Shaping a minibinder to the helical surface of GrpE

A protein surface that mixes hydrophobic and charged side chains poses a problem of desolvation: covering the hydrophobic groups is favorable, but taking water from the charges beside them has a cost. The target here, the bacterial protein GrpE, presented such a surface on its helices, and a 90-residue minibinder faced it with its own first and second helices. All structures and outcomes below were model predictions, untested by experiment.

Target sequence: MGDNKDKIEYVSENSDEPDKKVKKVKHQLKHCEQERAEYLAGWQRAKADYINLEKRTEQEKSEWIKFANSGLICELLPILDCFESALKHKEDEGVRHLYNKLKTILKNEGLEEIKSLGEKFNPELHEVIENEKGEKEEIIVEEIQKGYKLHNKVIRPSRVKINK

Starting binder sequence: SNHEEQQQKEALLFFILESVSAFFPLLSEDDRKRIIRAAYLIAKRVAKAKGIDQKLIDDFMEKNKGLPSAKLHKEFKEHVERVFSENRNQ

Modelled complex:
């Protein structure tokens, strides 16, 4: 019955100081190392869970993008182009309203406009129709045709003119 | 569900057809041809999704492609409305 010593170690601070201090530091270090290992394992587990969720989400997006690239939304892009052309020719409140409704419907399906005018040229997002003079800057000065992304995948790049 | 998705596609098709009619006069002839072709392809895709015979749409377009653009769009819109109405209860 006399083995309560495993729970409580009484250590006199003045007795056998070098050996007891070294033993105390070794216990603290071991405890710290165990806590570090536990935190690292928890972090690695959380990271693995996040990576697995990201993979499943990416697979689902791929399937959506595959259908969308061959599907209805791609056939709607010329319709959007004609709305833009009509509104550029003559602003009309009724036409603007219909265009905004269509954009809202398509945004809910994952369609987003590519930002072009005033942006730095990015070959993943934009296609150059014509280079202006100069070689220094590739700032987009004109958007000839609006580009679109569906679920963060470019389905049509913007056609642009850049400032060189 | 697939049923709700098909109904949403049909609703989108008719929204497109009505919207195009509203701004058709503002379009150049080239843009009119582009938008009529886009509406035709959309109608075929929606018909296929709902199990409607796409030939009903193809035959109309082949027969009427020589019409002036404004008349072609108007007649096409009316034809599509008829086809989908007559086949909605399948």
């Amino acid at each position: 019955m006399g083995d309560n010593k495993d729970k409580i170690e009484y250590v006199s601070e003045n007795s056998d100081e070098p050996d007891k201090k070294v033993k105390k530091v070794k216990h603290q270090l071991k405890h710290c190392e165990q806590e570090r290992a536990e935190y690292l394992a928890g972090w690695q587990r959380a990271k693995a869970d996040y990576i697995n969720l990201e993979k499943r989400t990416e697979q689902e997006k791929s399937e959506w993008i595959k259908f969308a690239n061959s599907g209805l939304i791609c056939e709607l892009l010329p319709i959007l182009d004609c709305f833009e052309s009509a509104l550029k020719h003559k602003e009309d409140e009724g036409v603007r309203h219909l265009y905004n409704k269509l954009k809202t419907i398509l945004k809910n399906e994952g369609l987003e406009e590519i930002k072009s005018l005033g942006e730095k040229f990015n070959p993943e997002l934009h296609e150059v129709i014509e280079n202006e003079k100069g070689e220094k800057e590739e700032i987009i000065v004109e958007e000839i045709q609006k580009g679109y992304k569906l679920h963060n995948k470019v389905i049509r790049p913007s056609r642009v003119k850049i400032n060189k | 569900s697939n049923h709700e998705e098909q109904q949403q596609k049909e609703a989108l098709l008719f929204f497109i057809l009505e919207s195009v009619s509203a701004f058709f006069p503002l379009l150049s002839e080239d843009d009119r041809k582009r938008i009529i072709r886009a509406a035709y392809l959309i109608a075929k895709r929606v018909a296929k999704a709902k199990g409607i015979d796409q030939k009903l749409i193809d035959d109309f377009m082949e027969k009427n492609k020589g019409l002036p653009s404004a008349k072609l769009h108007k007649e096409f819109k009316e034809h599509v409305e008829r086809v989908f109405s007559e086949n909605r209860n399948q």

Each mutant was made from the best design so far, called the template, and was compared with it. Every change was in the binder.

Phe15Asp replaced an aromatic ring on helix 1 that lay against target Leu98, Lys101 and Leu102. With this change in place, predicted binding fell steeply. The mutant could not be placed reliably on the target, probably because aspartate offered little hydrophobic surface and brought a charge toward two leucines.

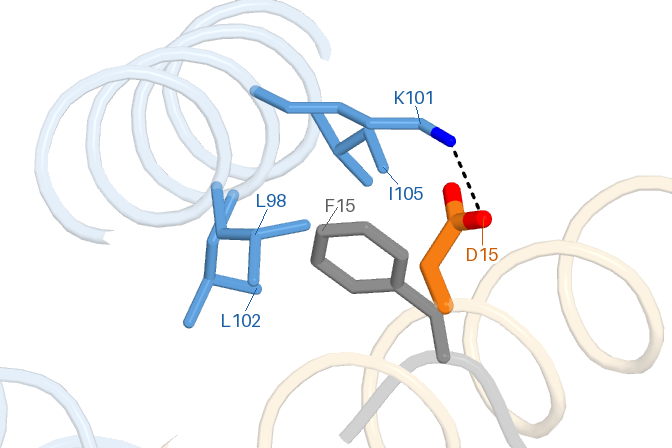
Phe15Asp near target Leu98, Lys101, Leu102 and Ile105, with the old side chain gray, the new one orange and target residues blue. Only one of the repeated predictions is pictured each time, with dashes for its possible hydrogen bonds; some don't hold up in repeat predictions, and the text doesn't count them.

Ile16Val removed one carbon from a helix 1 residue that touched target Leu76, Ile79 and Leu102. When the binder took on this change, the computed result was an improvement in binding, and the mutant became the template. Valine kept only the contact with Ile79. The binder shifted, bringing its Val20 onto target Ile79 and its Glu5 onto target Ile65, while its Lys9 left target Leu72. The smaller side chain may have let the helix settle more comfortably.

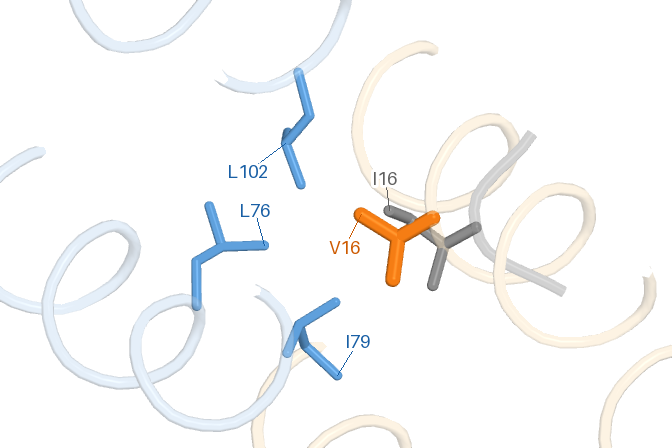
Ile16Val with target Leu76, Ile79 and Leu102.

Phe23Trp enlarged a helix 1 ring that sat among target Cys82, Phe83, Ala86 and Val95. Predicted affinity showed a large decline from the template. No convincing bound arrangement emerged, which suggested that this hydrophobic pocket lacked room for tryptophan's fused rings.

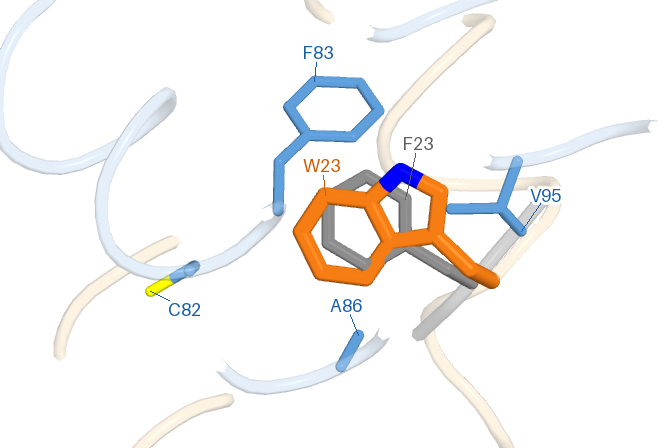
Phe23Trp with target Cys82, Phe83, Ala86 and Val95.

Arg45His altered a helix 2 residue that rested on target Gly71, Leu72 and Glu75 and formed a salt bridge with the glutamate. The predicted effect was that binding got weaker. Histidine still touched Gly71 and Leu72 but lost the bridge, presumably because it was shorter and largely uncharged. The binder also moved, breaking the salt bridge between its Arg34 and target Asp81.

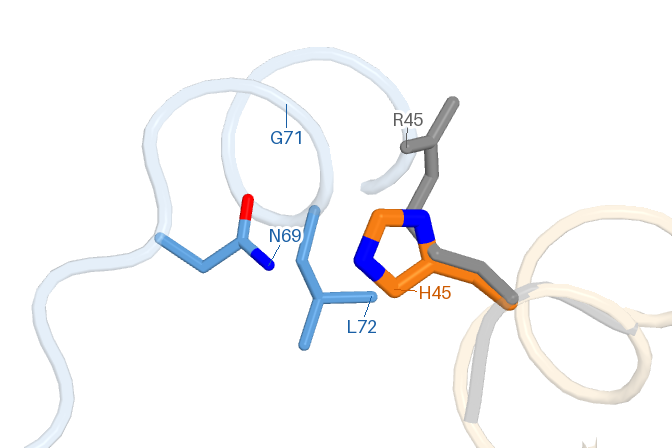
Arg45His with target Asn69, Gly71 and Leu72.

Ser19Trp put a large ring on helix 1 where serine had met target Phe83 and Leu98. In the model, it appeared to impair binding severely. Tryptophan kept those neighbors and also reached target Lys101 and Leu102, but the binder shifted, and its Phe15 and Val16 came off target Leu98 and Ile79, respectively. The ring seemed to act as a wedge, gaining contacts for itself at the expense of the surrounding helix.

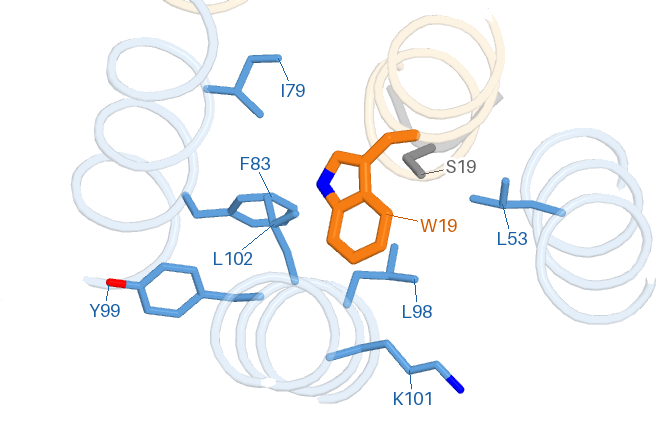
Ser19Trp with target residues including Ile79, Phe83, Leu98, Lys101 and Leu102.

Ile42Ser placed a small polar group on helix 2 where isoleucine had contacted target Leu72, Glu75, Leu76 and Ile79. With serine in place, modelled binding fell. The new residue only grazed Leu72, Glu75 and Leu76, and the binder moved, exchanging several of its helix 1 contacts. The likely cost was the loss of hydrophobic cover over the target's leucines.

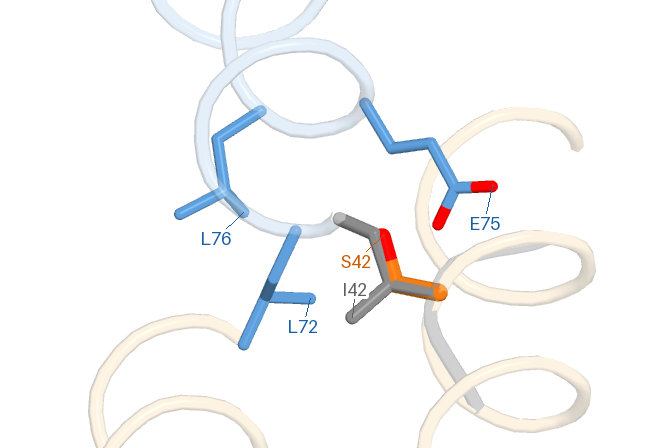
Ile42Ser with target Leu72, Glu75 and Leu76.

Arg45Val exchanged the arginine that lay on target Gly71 and Leu72 and paired with Glu75 for a short, branched side chain. The computed result was a large loss of binding. Valine hardly reached Leu72, and in the shifted complex binder Val20 left target Ile79. Histidine had at least preserved some packing, so giving up both packing and charge may explain the heavier penalty.

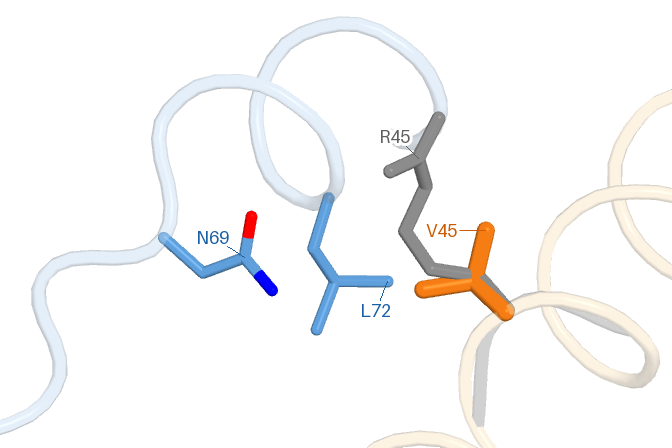
Arg45Val with target Asn69 and Leu72.

Ala22Val enlarged a helix 1 residue that only brushed target Leu98. Predicted affinity improved over the template, and the change was carried forward alongside Ile16Val. Valine now sat firmly against Leu98, although binder Glu5 lost its contact with target Ile65. The added methyl groups probably filled a small gap beside the leucine.

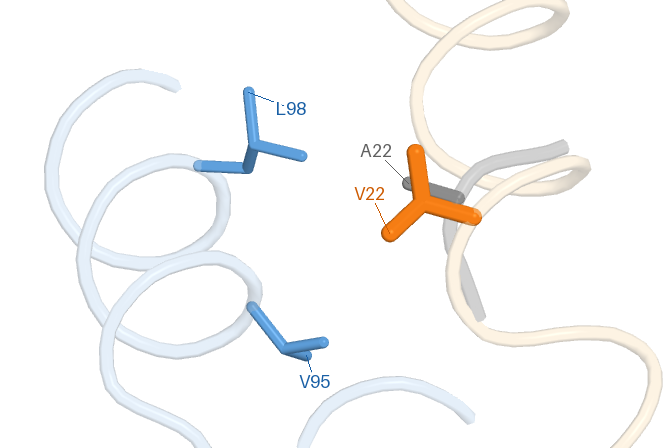
Ala22Val with target Val95 and Leu98.

Ser19Asp introduced a carboxylate where serine touched target Phe83 and Leu98. The expected effect was much weaker binding. The model found no dependable placement for this mutant, plausibly because burying a charge between hydrophobic residues was too costly. Taken with the tryptophan mutant, this pointed to a position suited to something small and neutral.

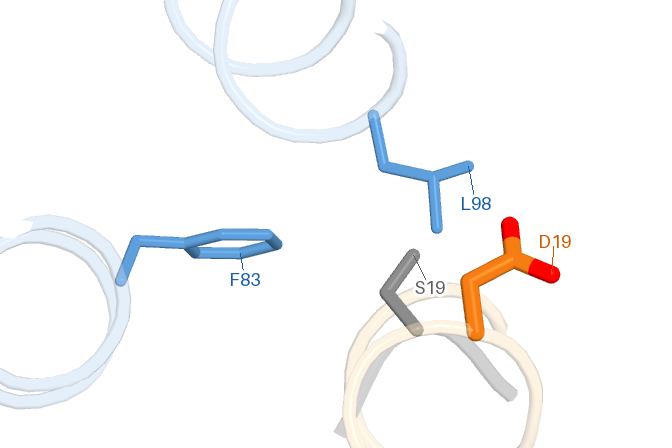
Ser19Asp with target Phe83 and Leu98.

Phe15Leu swapped the ring lying on target Leu98, Lys101 and Leu102 for a smaller aliphatic group. It appeared to impair predicted binding greatly. Leucine lost those partners and made only glancing contact with target Leu53 and Ile105. Since aspartate and leucine both fared badly, the position probably depended on the ring's size and flat shape as well as its hydrophobicity.

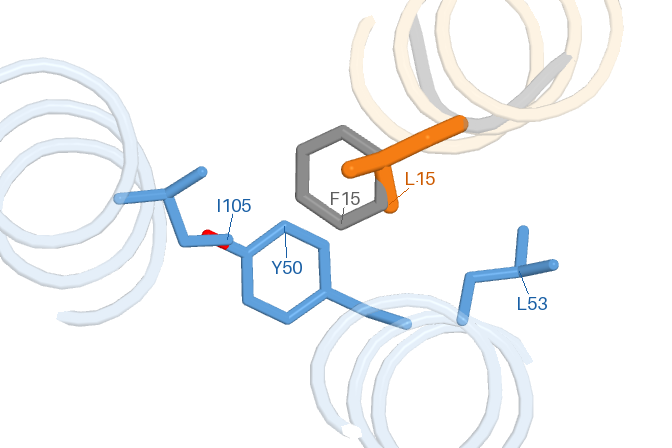
Phe15Leu with target Tyr50, Leu53 and Ile105.

Arg45Tyr substituted a phenol for the arginine that touched target Gly71 and Leu72 and bridged to Glu75. With tyrosine in place, computed binding dropped sharply. It lay against Leu72 and formed a hydrogen bond to target Asn69, while binder Asp31 lost its packing with target Cys82. Histidine, valine and tyrosine had all forfeited the salt bridge, and a new neutral hydrogen bond apparently could not replace it.

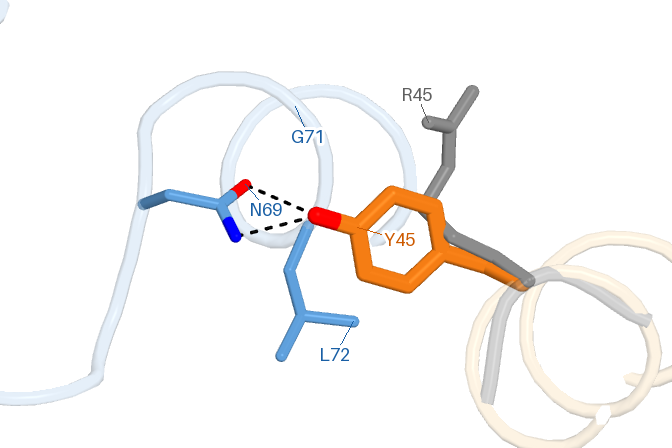
Arg45Tyr with target Asn69, Gly71 and Leu72.

Val20Ala trimmed a helix 1 residue that, in this template, only skimmed target Ile79. When the binder took on this change, the result was a large predicted loss of binding. Alanine had no consistent partner on the target. The binder shifted, separating its Ser19 from target Phe83 and Leu98 and its Phe23 from target Cys82. Valine's own faint contact did not explain so large an effect, though it may have helped position the helix.

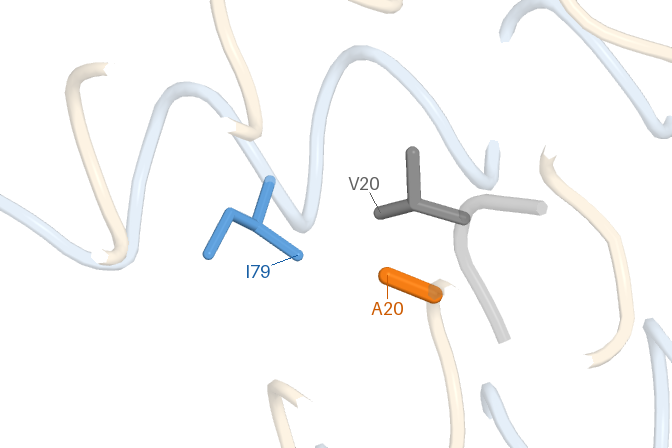
Val20Ala with target Ile79.

Leu27Met changed a residue in the loop after helix 1 that leaned on target Cys82 and Ala86. Modelled affinity declined far below that of the template. Methionine kept only a faint contact with Ala86, and helix 1 traded partners: binder Leu12 gained target Leu72, for example, while binder Phe23 lost Cys82. Leucine's compact branched end may have seated the loop in a way that a flexible chain could not.

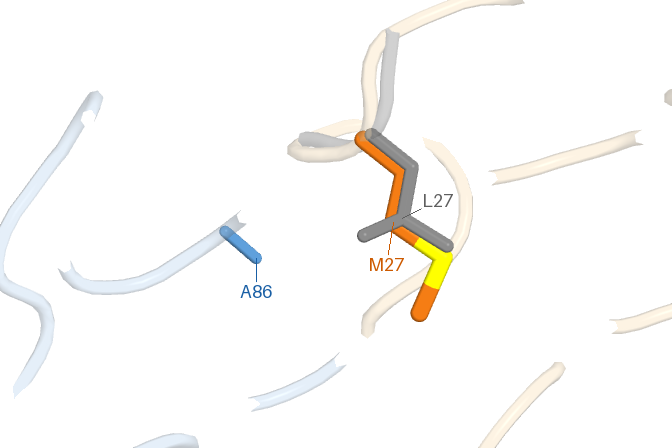
Leu27Met with target Ala86.

Arg82Lys exchanged one positive side chain for another on the binder's helix 4, at a position with no lasting target contact. Binding was predicted to get neither appreciably stronger nor weaker, and the template was retained. Lysine likewise stayed clear of the target, so the change probably left the interface undisturbed.

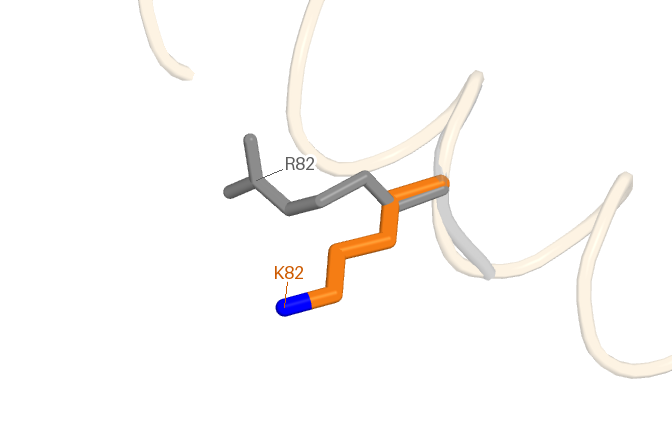
Arg82Lys, with no target residue close enough to be drawn.

Ile35Met put a longer, unbranched side chain on helix 2 where isoleucine touched target Ile79 and Cys82. In the model, it appeared to impair binding substantially. Methionine met the same residues, but the binder moved, its Phe15 leaving target Lys101 and its Ser19 leaving target Phe83 and Leu98. The extra length may have pushed the binder off its seat.

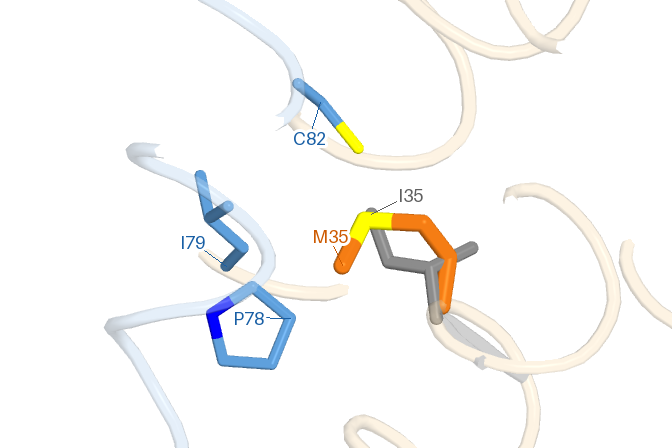
Ile35Met with target Pro78, Ile79 and Cys82.

Ile35Ala cut the same isoleucine, still against target Ile79 and Cys82, back to a methyl group. With alanine in place, predicted binding rose, and this mutant became the template. Alanine itself scarcely touched either residue, but binder Leu12, Phe15 and Leu26 gained contacts with target Leu72, Trp64 and His89, respectively. Binder Ser19, Asp31 and Leu41 gave up packing on target Leu98, Cys82 and Glu75. Read with the methionine result, this suggested that space here was tight and that less bulk let other parts of the binder engage.

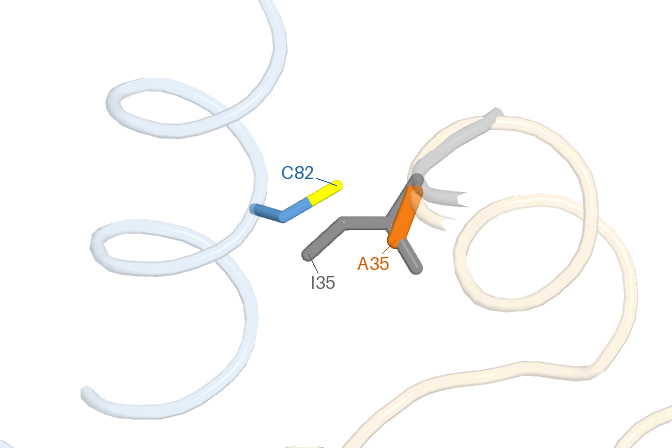
Ile35Ala with target Cys82.

Phe23Met replaced the ring, now surrounded by target Ile79, Cys82, Phe83, Ala86 and Val95, with a flexible thioether. The computed result was essentially unchanged binding, and the template kept phenylalanine. Methionine held all those contacts except Ile79, and binder Leu26 picked up target Asp92. The pocket seemed able to accept a pliable hydrophobic group of moderate size, whereas tryptophan had probably overfilled it.

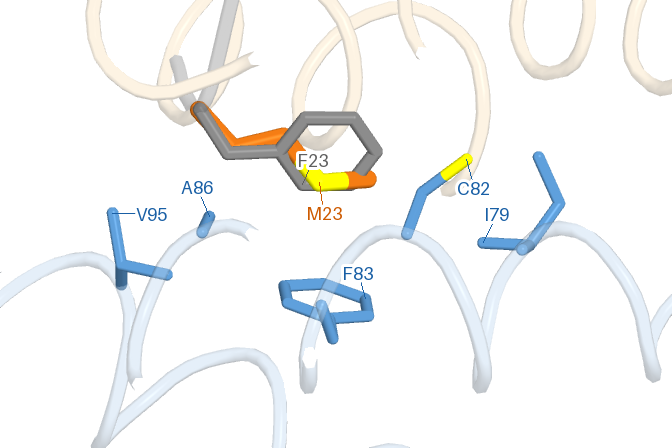
Phe23Met with target Ile79, Cys82, Phe83, Ala86 and Val95.

The best design overall carried Ile16Val/Ala22Val/Ile35Ala. It was predicted to bind far better than the starting binder, and its interface was modelled with confidence.

Final binder sequence: SNHEEQQQKEALLFFVLESVSVFFPLLSEDDRKRAIRAAYLIAKRVAKAKGIDQKLIDDFMEKNKGLPSAKLHKEFKEHVERVFSENRNQ

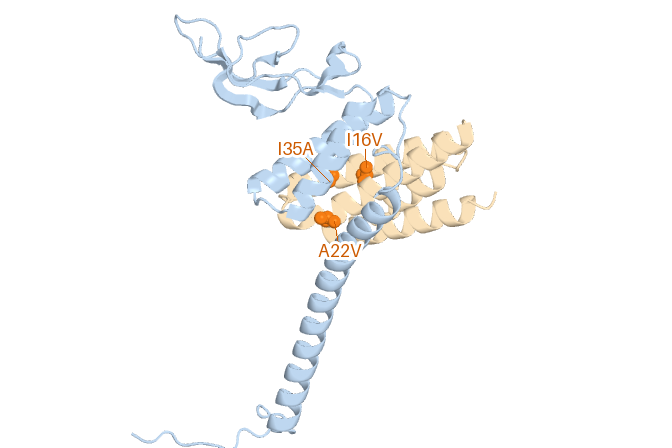
The whole final complex, with the target pale blue, the binder pale orange and the side chains that differ from the start as orange spheres.

Taken together, the predictions favored a closely fitted hydrophobic face with salt bridges at its edge. On helix 1 and the following loop, they favored phenylalanine at binder position 15 against target Leu98 and Leu102, valine at 22 against target Leu98, phenylalanine or methionine at 23 in the pocket around target Phe83 and Val95, and leucine at 27 against target Cys82 and Ala86. Valine was also preferred to alanine at binder position 20, perhaps as a structural support. On helix 2, they favored isoleucine at 42 over target Leu72 and Leu76, and arginine at 45 paired with target Glu75. Binder Arg34 also paired with target Asp81, although that position was never varied.

Between these anchors, the predictions favored modest side chains on the binder: valine at 16, serine at 19 and alanine at 35. They argued against negative charge at 15 or 19, tryptophan at 19 or 23, methionine at 27 or 35, a small polar residue at 42, and giving up either the ring at 15 or the long positive side chain at 45.